# Substitutions in an antibody Fv against a Microbacterium methyltransferase

An arginine on a strand, with histidines and hydrophobic side chains nearby, marked the binding site on this target, a protein-L-isoaspartate carboxylmethyltransferase from Microbacterium (possibly a single domain of it). All structures and binding effects described here were predicted by computation, and none was measured.

Target sequence: MPYRTQAVLQDWLDEFRAEGHEIHAHVALQDGSDGRDTGLVIVRLVNATTEMFMQPIAPGDYHWEITLQARPHDSVIAPDQLDELSAELQRAADLCRFLQEKSAQHDREAESERRPSGSS

Starting Fv: VH: QVQLQESGPGLVKPSETLSLTCTVSGGSIGFYSNSWIRQPPGKGLEWIGYILNPRIRDYNPSLKSRVTISVDTAKNQFSLNLNSVTAADTAVYYCARRHYGFNDRGELEHYIDVWGQGTPVTVSS VL: DIVMTQSPLSLPVTPGEPASMSCRSSQSLSASGGIDFFDWYLQKPGQSPQLLIYLAKNRYSGVSDRFSGSGSGTNFTLKISRVEAEDVGVYYCMQDLNWIFTFGPGTKVDIK

Co-folded model of the target and the binder:
């Protein structure tokens, strides 16, 4: 099973939103069958048509990366749409940094639990 | 012209696995969210799940424990496996493609634009 | 889960007259920018469903201007200004807010 499960990621996304951040995001199912230890977080954009998703760079890594899926065609948008897209991208970057921070904290807590105090 | 075509057995025994394949022709399977949708006889449409790529997929919560959707980009196909079927799984099964783009006026387009013709599946002993 | 309900479930119509049907969602389908992730589909007898209206109010290419969609948030309406015989079938609303699609139960339109 993924180390950072769909339920864990959903809790983190809910916390991010509770802090007043508006974002159209979804935690995708990931059952670990692809060799990854964390589910995906997908962000829906309304001023661009690329699928945007984020996950840790590698299994066991708490650093996250964002993927903008390749598109077969150009997108042509007006300047006001570009301004709104810039705001959407900023919110996605903020979410990614938040998830990265939560992942680092989660890893430290998991490591402390694996090293019982009795062994010292 | 993009076309979707379902294929697979029309008859499946109870407790076995239903396996269907959707073949995409006239376009690439990539860049689209692809779904399976079913319709029991005389009833409405029920979404089963989607796959965008091997890492991005999700399923209807009521079916999630029995469903796997997979994609083979080399064959331009995506597939449905539904485990432990019962008579309640008798339906016409559709594959469908979701469009996500802008029109030439810059307005967002987001909808299911292509449906397969549907393949009837009966679960019977 | 977002539950979609439709009213009426059965709608007998007279050709040449207007028709109207509604769909309600259990939670708002609006995203930022005022975009409602809500569509209308028509399934004619013996056919696959076909798109009519996307994002609440936009007619799909080739759909007659007799069809119009309206509403936002949790309440949506589809209107046919003048019903024609080819409009017979089942009209489904659908939401796609959270990548988990939900269809309504359908409004069956038949000629009286």
């Amino acid at each position: 099973m993924p180390y950072r499960t769909q339920a864990v990621l959903q809790d983190w996304l809910d916390e991010f939103r509770a802090e007043g951040h508006e974002i159209h995001a979804h935690v995708a199912l990931q059952d670990g069958s692809d060799g990854r230890d964390t589910g995906l977080v997908i962000v829906r954009l309304v001023n661009a048509t690329t699928e945007m998703f984020m996950q840790p760079i590698a299994p066991g890594d708490y650093h996250w990366e964002i993927t903008l899926q390749a598109r077969p065609h150009d997108s042509v948008i007006a300047p006001d749409q570009l301004d709104e897209l810039s705001a959407e991208l900023q919110r996605a970057a903020d979410l990614c940094r938040f998830l990265q921070e939560k992942s680092a904290q989660h890893d430290r807590e998991a490591e402390s639990e694996r090293r019982p105090s009795g062994s010292s | 012209q993009v076309q979707l075509q379902e294929s697979g057995p029309g008859l499946v025994k109870p407790s076995e696995t239903l396996s269907l394949t959707c073949t995409v022709s006239g376009g690439s399977i990539g860049f689209y969210s692809n779904s399976w949708i079913r319709q029991p006889p005389g009833k409405g449409l029920e979404w089963i799940g989607y796959i965008l790529n091997p890492r991005i997929r999700d399923y209807n919560p009521s079916l999630k424990s029995r469903v796997t959707i997979s994609v083979d980009t080399a064959k331009n196909q995506f597939s449905l496996n539904l485990n432990s079927v019962t008579a309640a799984d008798t339906a016409v099964y559709y594959c469908a493609r979701r469009h996500y783009g802008f029109n030439d006026r810059g307005e967002l387009e987001h909808y299911i634009d292509v449906w397969g013709q549907g393949t009837p599946v009966t679960v019977s002993s | 889960d977002i539950v979609m309900t439709q009213s009426p479930l059965s709608l007998p119509v007279t050709p040449g007259e207007p028709a109207s049907m509604s769909c309600r969602s259990s939670q708002s389908l609006s995203a930022s920018g005022g975009i409602d992730f809500f569509d209308w589909y028509l399934q004619k007898p013996g056919q696959s469903p076909q798109l009519l209206i996307y994002l609440a109010k936009n007619r799909y290419s080739g759909v007659s201007d007799r069809f119009s969609g309206s509403g936002s948030g949790t309440n949506f309406t589809l209107k046919i200004s003048r019903v024609e015989a080819e409009d017979v079938g089942v009209y489904y609303c659908m939401q796609d807010l959270n990548w988990i699609f939900t269809f309504g139960p359908g409004t069956k339109v038949d000629i009286k």

The prefixes H: and L: mark the antibody's heavy and light chains, and unprefixed residues belong to the target. Numbering runs sequentially along each chain. Each design was built on, and compared with, the template, meaning the best design up to that point.

At the start, CDR-L3 lay across the strands bearing His24, His26 and that arginine, Arg44. CDR-H3 followed the loop from Leu45 to Thr49, CDR-H2 covered Leu40 and Phe53, and CDR-H1 met the loop around Arg71.

## 1. H:D58Y + H:G101Y

With H:D58Y + H:G101Y, the modelled interface deteriorated severely. H:Asp58 in CDR-H2 had hydrogen-bonded to His26 and rested against Leu29, while H:Gly101 in CDR-H3 had only grazed Thr49. The new complex could not be placed reliably. Either bulky ring may have crowded a site suited to a small residue, and the starting design remained the template.

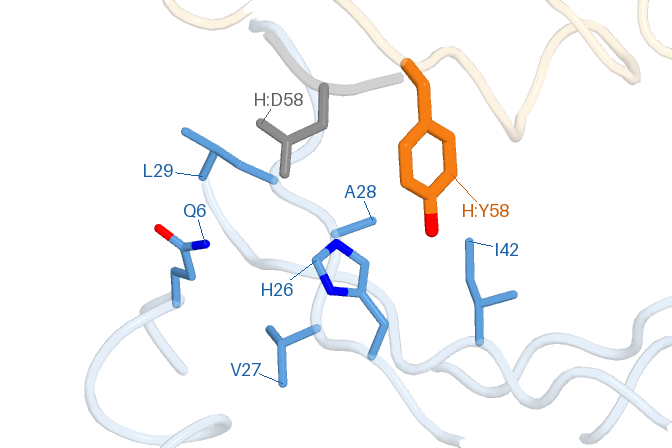
H:D58Y near His26 and Leu29, with the old side chain gray, the new one orange and target residues blue. The close-ups each come from a single predicted structure, whose polar contacts are dashed; only those that persist from model to model count as bonds in the text.

## 2. H:Y100Q

H:Y100Q was predicted to boost binding. H:Tyr100 in CDR-H3 had hydrogen-bonded to the backbone of Leu45 and Ala48 and laid its ring against Thr49 and Glu51. Glutamine kept the hydrogen bonds without the ring contacts. Elsewhere, the H:Gly30 backbone bonded to Gln69, and framework residue H:Lys64 to Gln6. A slimmer polar side chain may have let the Fv settle more closely. This design became the template.

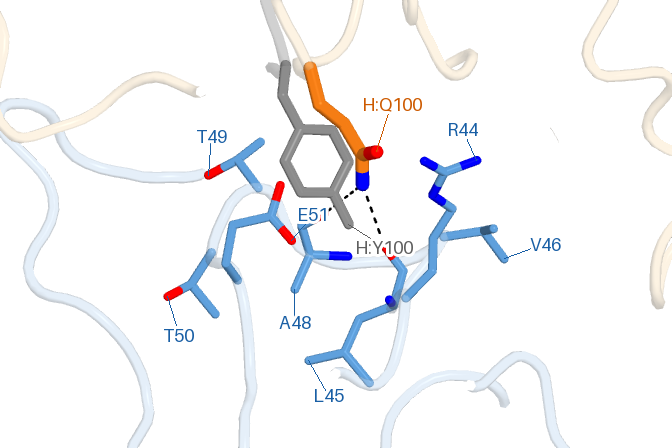
H:Y100Q beside Leu45, Ala48, Thr49 and Glu51.

## 3. L:W99F

The L:W99F design was predicted to bind more weakly and was set aside. L:Trp99 in CDR-L3 had spanned neighbouring strands, covering His24 to His26 and Ile42 to Arg44. Phenylalanine retained His26, Ile42 and Arg44 but no longer reached His24, Ala25 or Val43, and some heavy-chain contacts with Gln69 and Leu29 also lapsed. The smaller ring apparently covered too little of this broad surface.

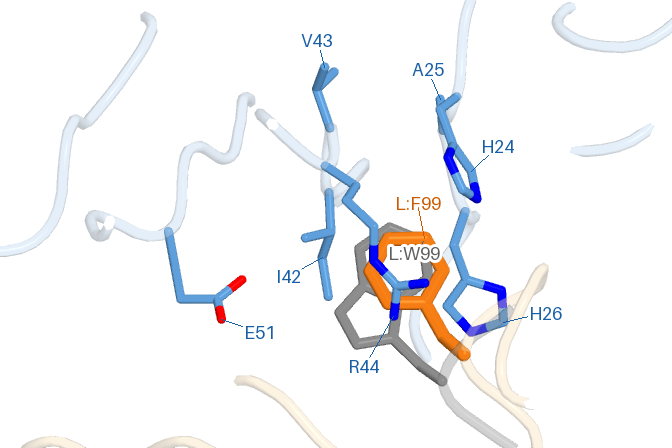
L:W99F over His24, His26, Ile42 and Arg44.

## 4. H:R98Y

H:R98Y was predicted to diminish binding sharply, so the template stood. H:Arg98 in CDR-H3 had sat close to Arg44, a seemingly unfavorable pairing of positive charges. Tyrosine removed that pairing but made no lasting target contact, and interactions with Gln69, Leu29 and Val46 were lost elsewhere. The arginine may have supported the loop's shape or complemented the nearby acidic Glu51.

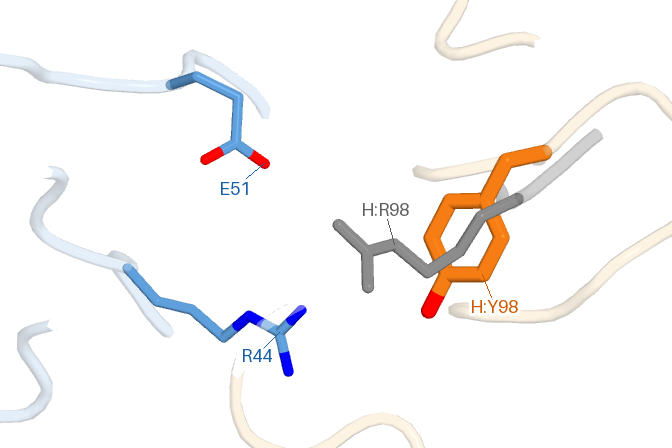
H:R98Y near Arg44 and Glu51.

## 5. L:I35A + L:F37L

The modelled interface deteriorated with L:I35A + L:F37L, and neither CDR-L1 substitution was kept. Alanine gave up the contact of L:Ile35 with Val46. Leucine still met Arg44 and Val46 but lost the reach of L:Phe37 to His24. The heavy chain gained contacts with His26, Arg44 and Gln81 while losing others with Gln69 and Leu40. Reduced hydrophobic coverage was a plausible cause, though the share of each substitution was unknown.

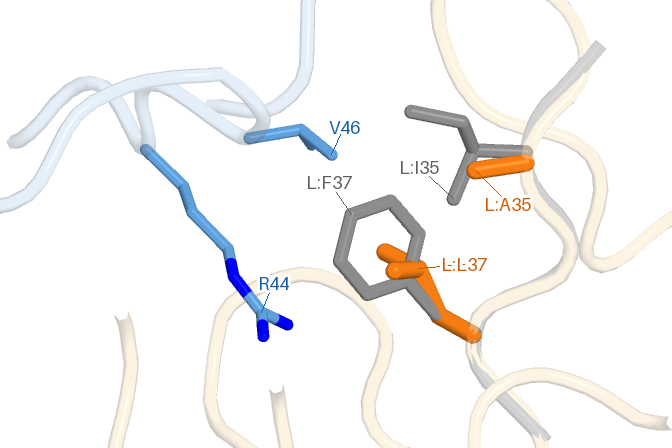
L:I35A + L:F37L near Arg44 and Val46, with the old binder superimposed on the new pose.

## 6. H:L52V + L:A31P

H:L52V + L:A31P gave a design predicted to bind more weakly. H:Leu52 in CDR-H2 had rested against Glu51 and Gln69, whereas the shorter valine only brushed Gln69. In CDR-L1, proline made fuller contact with His24 than alanine had. Lost reach at H:52 may have outweighed that gain, or proline may have constrained its loop. The template was unchanged.

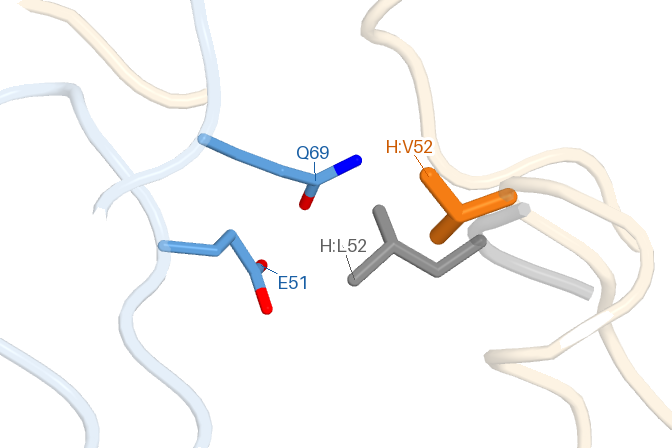
H:L52V beside Glu51 and Gln69.

## 7. H:F31E + H:I56R

A large deterioration of the modelled interface followed H:F31E + H:I56R, and both were dropped. H:Phe31 in CDR-H1 had lain along Ala70, Arg71 and Pro72. Glutamate kept Pro72 and bonded to Arg71 through its backbone. Arginine preserved the contacts of H:Ile56 with Leu40, Ile42 and Phe53, adding a salt bridge to Glu51 and a hydrogen bond to Gln69, although H:Gly30 and H:Leu52 lost Gln69. Both substitutions put charges on largely nonpolar patches, which may have cost more than the new bonds returned.

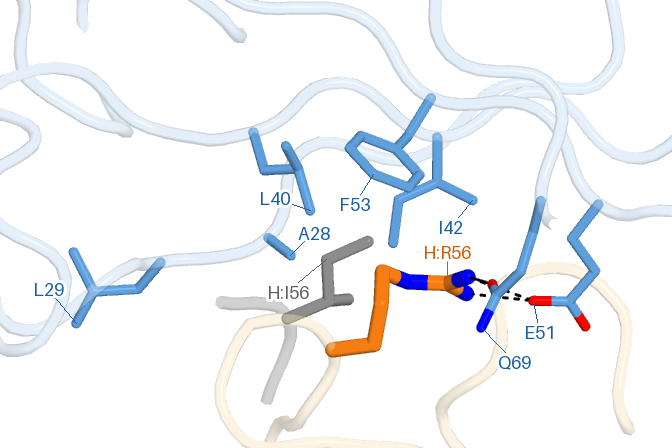
H:I56R among Leu40, Ile42, Glu51, Phe53 and Gln69.

## 8. H:R55L

H:R55L was predicted to diminish binding and was not carried forward. H:Arg55 in CDR-H2 had leaned on Phe53 and hydrogen-bonded to Gln55. Leucine did neither, making only glancing contact with Gln30 and Asp34. This polar, acidic edge of the site seemed to suit a long side chain with a hydrogen-bonding tip.

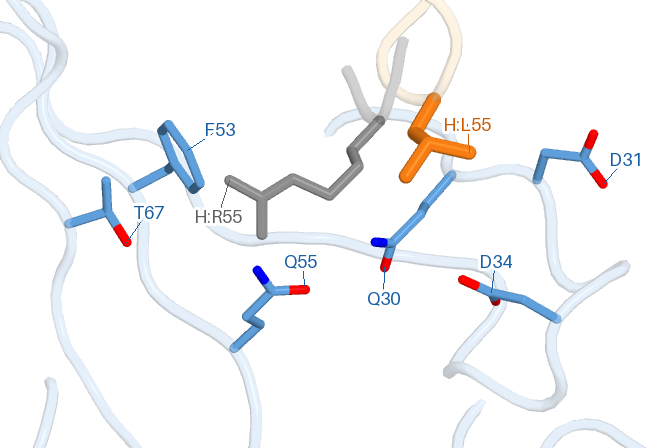
H:R55L near Gln30, Asp34, Phe53 and Gln55.

## 9. L:F37Q

The L:F37Q design was predicted to bind far more weakly, leaving the template in place. The phenylalanine had contacted His24, Arg44 and Val46, but glutamine merely skimmed Arg44. The disturbance extended to CDR-H3, where H:Gln100 traded its bonds to the Leu45 and Ala48 backbone for one to the Thr49 backbone. Together with design 5, this suggested that a broad nonpolar ring at L:37 helped seat the Fv.

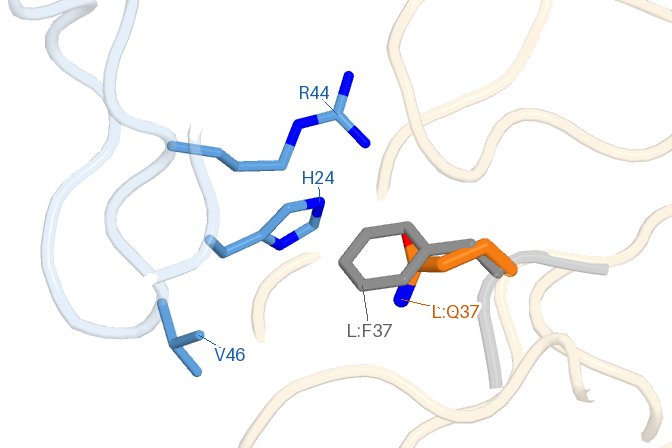
L:F37Q beside His24, Arg44 and Val46.

## 10. H:F31D

The modelled interface deteriorated with H:F31D, which was discarded. Like the earlier glutamate, aspartate touched Pro72 and made a backbone hydrogen bond to Arg71, but lost the ring's packing against Ala70 and Arg71. The neighbouring bond from H:Gly30 to Gln69 also disappeared. Neither acid formed a salt bridge with Arg71, suggesting that this loop mainly offered a surface for a ring to lie on.

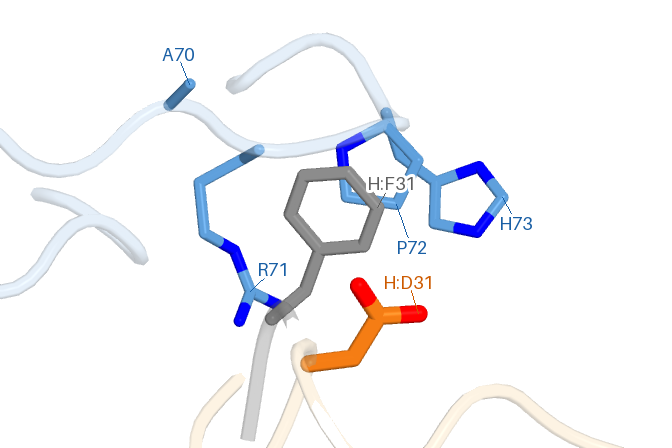
H:F31D beside Ala70, Arg71 and Pro72.

## 11. H:F31D + L:W99Y

H:F31D + L:W99Y was predicted to diminish binding, and the template stayed as it was. The aspartate behaved as in design 10. Tyrosine at L:99 gained a hydrogen bond to Glu51 but, like phenylalanine, lost His24, Ala25 and Val43. Contacts from L:Phe37 to His24 and H:Leu108 to Val46 also lapsed. Since H:F31D was unfavorable alone, the tyrosine's own effect was unclear, but it did not rescue the design.

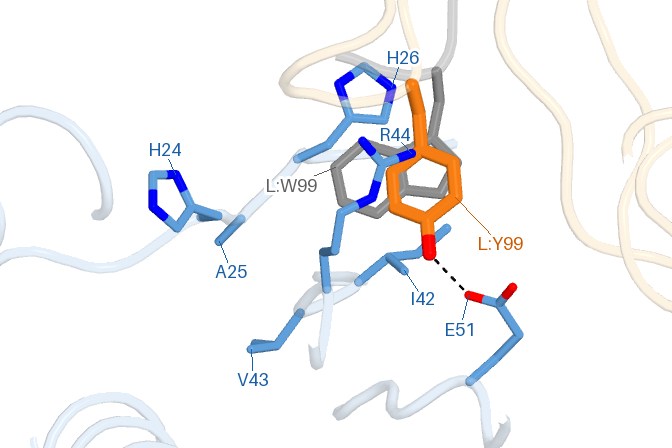
L:W99Y near His24, His26, Ile42, Arg44 and Glu51.

## 12. H:F102V + L:D96S

With H:F102V + L:D96S, the Fv was predicted to bind much more weakly, and the pair was rejected. H:Phe102 in CDR-H3 had nestled against Asn47, Ala48, Thr49 and Ile77. L:Asp96 in CDR-L3 had held Arg44 by a salt bridge and a backbone hydrogen bond. No dependable binding arrangement emerged for the new design. Losing the ring, the negative charge or both could have been responsible.

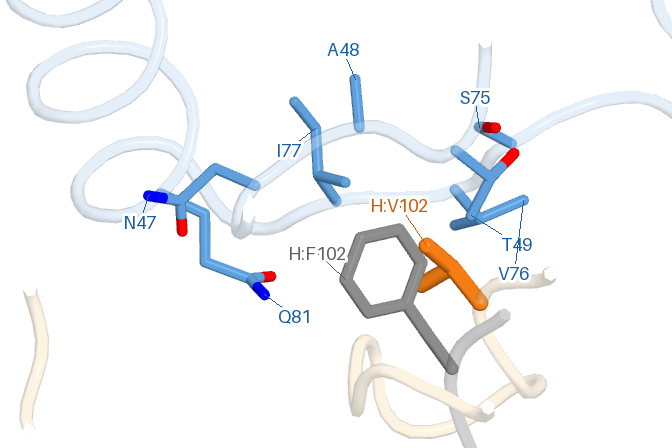
H:F102V near Asn47, Ala48, Thr49 and Ile77.

## 13. H:P54H

The modelled interface improved with H:P54H, and this design became the template. Neither proline nor histidine at this CDR-H2 position made persistent contact with the target. The adjacent H:Asn53 gained contact with the target's Phe53, while H:Leu52 lost Gln69. Direct contacts did not explain the gain, though removing proline may have freed the loop to adjust.

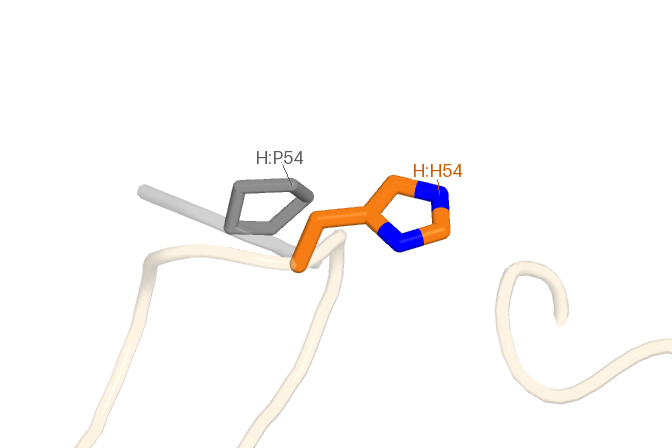
H:P54H, with no target residue close enough to be drawn.

## 14. H:Q100S

H:Q100S was predicted to diminish binding, so glutamine was retained. Serine preserved the backbone hydrogen bond that H:Gln100 by then made to Arg71, but lost the bonds to the backbone of Leu45 and Ala48. Tyrosine and glutamine had both bridged that distance, and serine was probably too short.

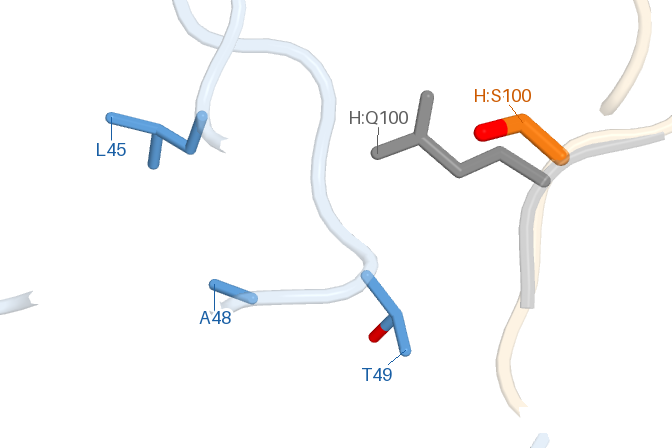
H:Q100S near Leu45, Ala48 and Thr49.

## 15. H:L108Y

H:L108Y left predicted binding essentially unchanged and was not adopted. Tyrosine lay against Val46, as H:Leu108 in CDR-H3 had. H:His110 gained contact with Arg44, and H:Gln100 exchanged its bonds to Leu45 and Ala48 for one to Glu51. The position appeared to have room for a ring, with the gains and losses roughly cancelling.

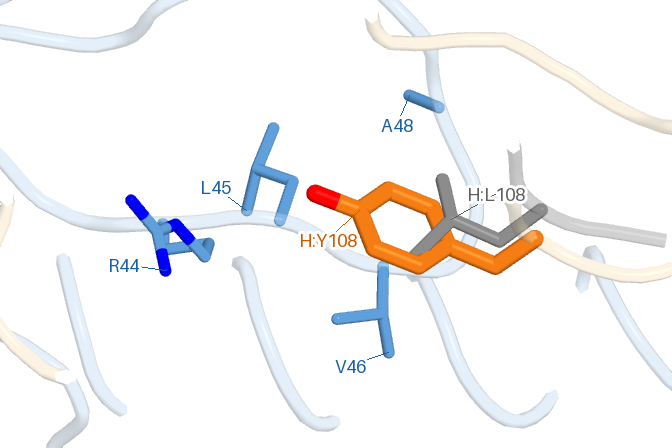
H:L108Y beside Arg44 and Val46.

## 16. L:S32I + L:I100L

The L:S32I + L:I100L design was predicted to bind more tightly and became the template. L:Ser32 in CDR-L1 had only grazed Glu22, Val46 and Arg91, whereas isoleucine fitted against Glu22, Ile23 and Arg91. At L:100 in CDR-L3, leucine kept the contact with His26. L:Ala31 gained His24 and H:His110 gained Arg44, while L:Leu97 lost a backbone bond to Arg44 and L:Trp99 lost Val43. The added hydrophobic surface at L:32 was the likelier cause, but neither substitution was tried alone.

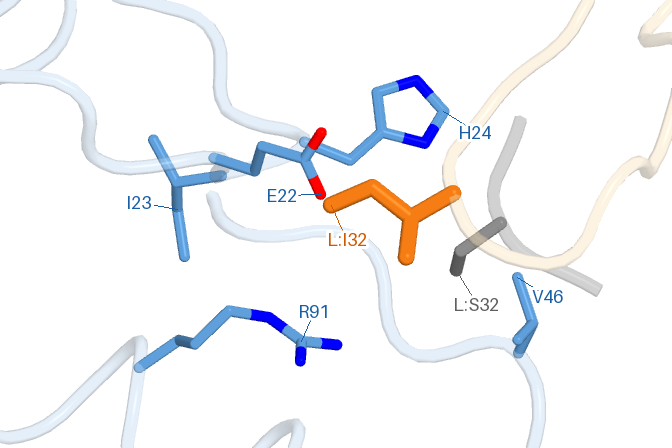
L:S32I among Glu22, Ile23 and Arg91.

## 17. H:D58E

With H:D58E, the modelled interface deteriorated, and aspartate was kept. H:Asp58 had hydrogen-bonded to Gln6 and His26, while glutamate only brushed His26, Ala28 and Leu29. Contacts with Gln30, Arg44 and Arg91 were lost elsewhere, although H:Gln100 gained Thr49. The charge was the same, so the extra methylene probably misplaced the carboxylate. A need for a short side chain would also fit design 1.

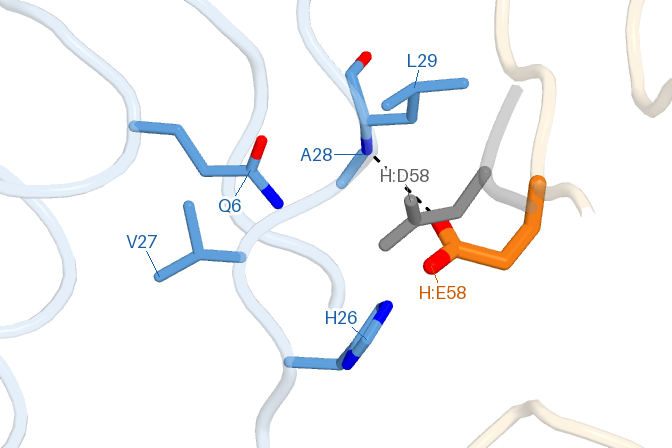
H:D58E near Gln6, His26, Ala28 and Leu29.

## The resulting design

The best design was design 16, carrying H:P54H + H:Y100Q + L:S32I + L:I100L. It was predicted to bind far more tightly than the starting Fv, and its interface was modelled with confidence.

Final Fv: VH: QVQLQESGPGLVKPSETLSLTCTVSGGSIGFYSNSWIRQPPGKGLEWIGYILNHRIRDYNPSLKSRVTISVDTAKNQFSLNLNSVTAADTAVYYCARRHQGFNDRGELEHYIDVWGQGTPVTVSS VL: DIVMTQSPLSLPVTPGEPASMSCRSSQSLSAIGGIDFFDWYLQKPGQSPQLLIYLAKNRYSGVSDRFSGSGSGTNFTLKISRVEAEDVGVYYCMQDLNWLFTFGPGTKVDIK

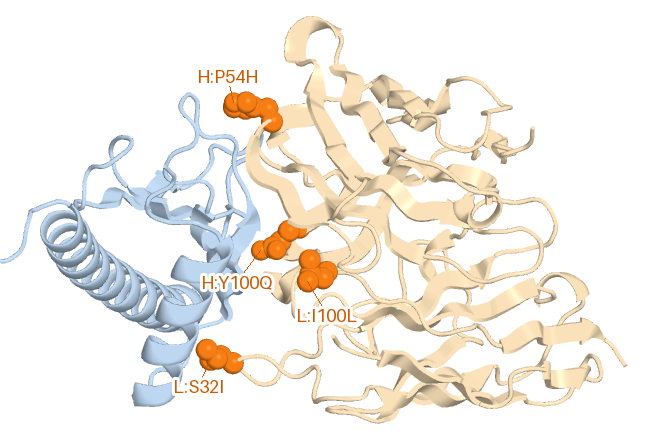
The whole final complex, with the target pale blue, the binder pale orange and side chains that differ from the start as orange spheres.

## What this target wanted from a binder

The predictions favored broad rings on the main surfaces: tryptophan at L:99 across the strands, phenylalanine at L:37 against His24 and Arg44, and phenylalanine at H:31 along Ala70 to Pro72. Paired substitutions gave less direct support for H:Phe102 near Ile77, L:Asp96 opposite Arg44, and aliphatic side chains at H:52, H:56, L:32 and L:35.

At polar positions, the predictions favored the right reach: a short aspartate at H:58 for Gln6 and His26, glutamine at H:100 for the Leu45 and Ala48 backbone, and arginine at H:55 for Gln30 and Gln55. H:Arg98 was worth keeping despite its proximity to Arg44, and in the final model it formed a salt bridge with Glu51. Histidine was preferred to proline at H:54, apparently indirectly, while H:108 accepted leucine or tyrosine.

The changes to avoid, by these predictions, were shrinking the central rings, putting polar or charged groups on nonpolar patches, and lengthening or shortening a side chain whose hydrogen bonds already fitted.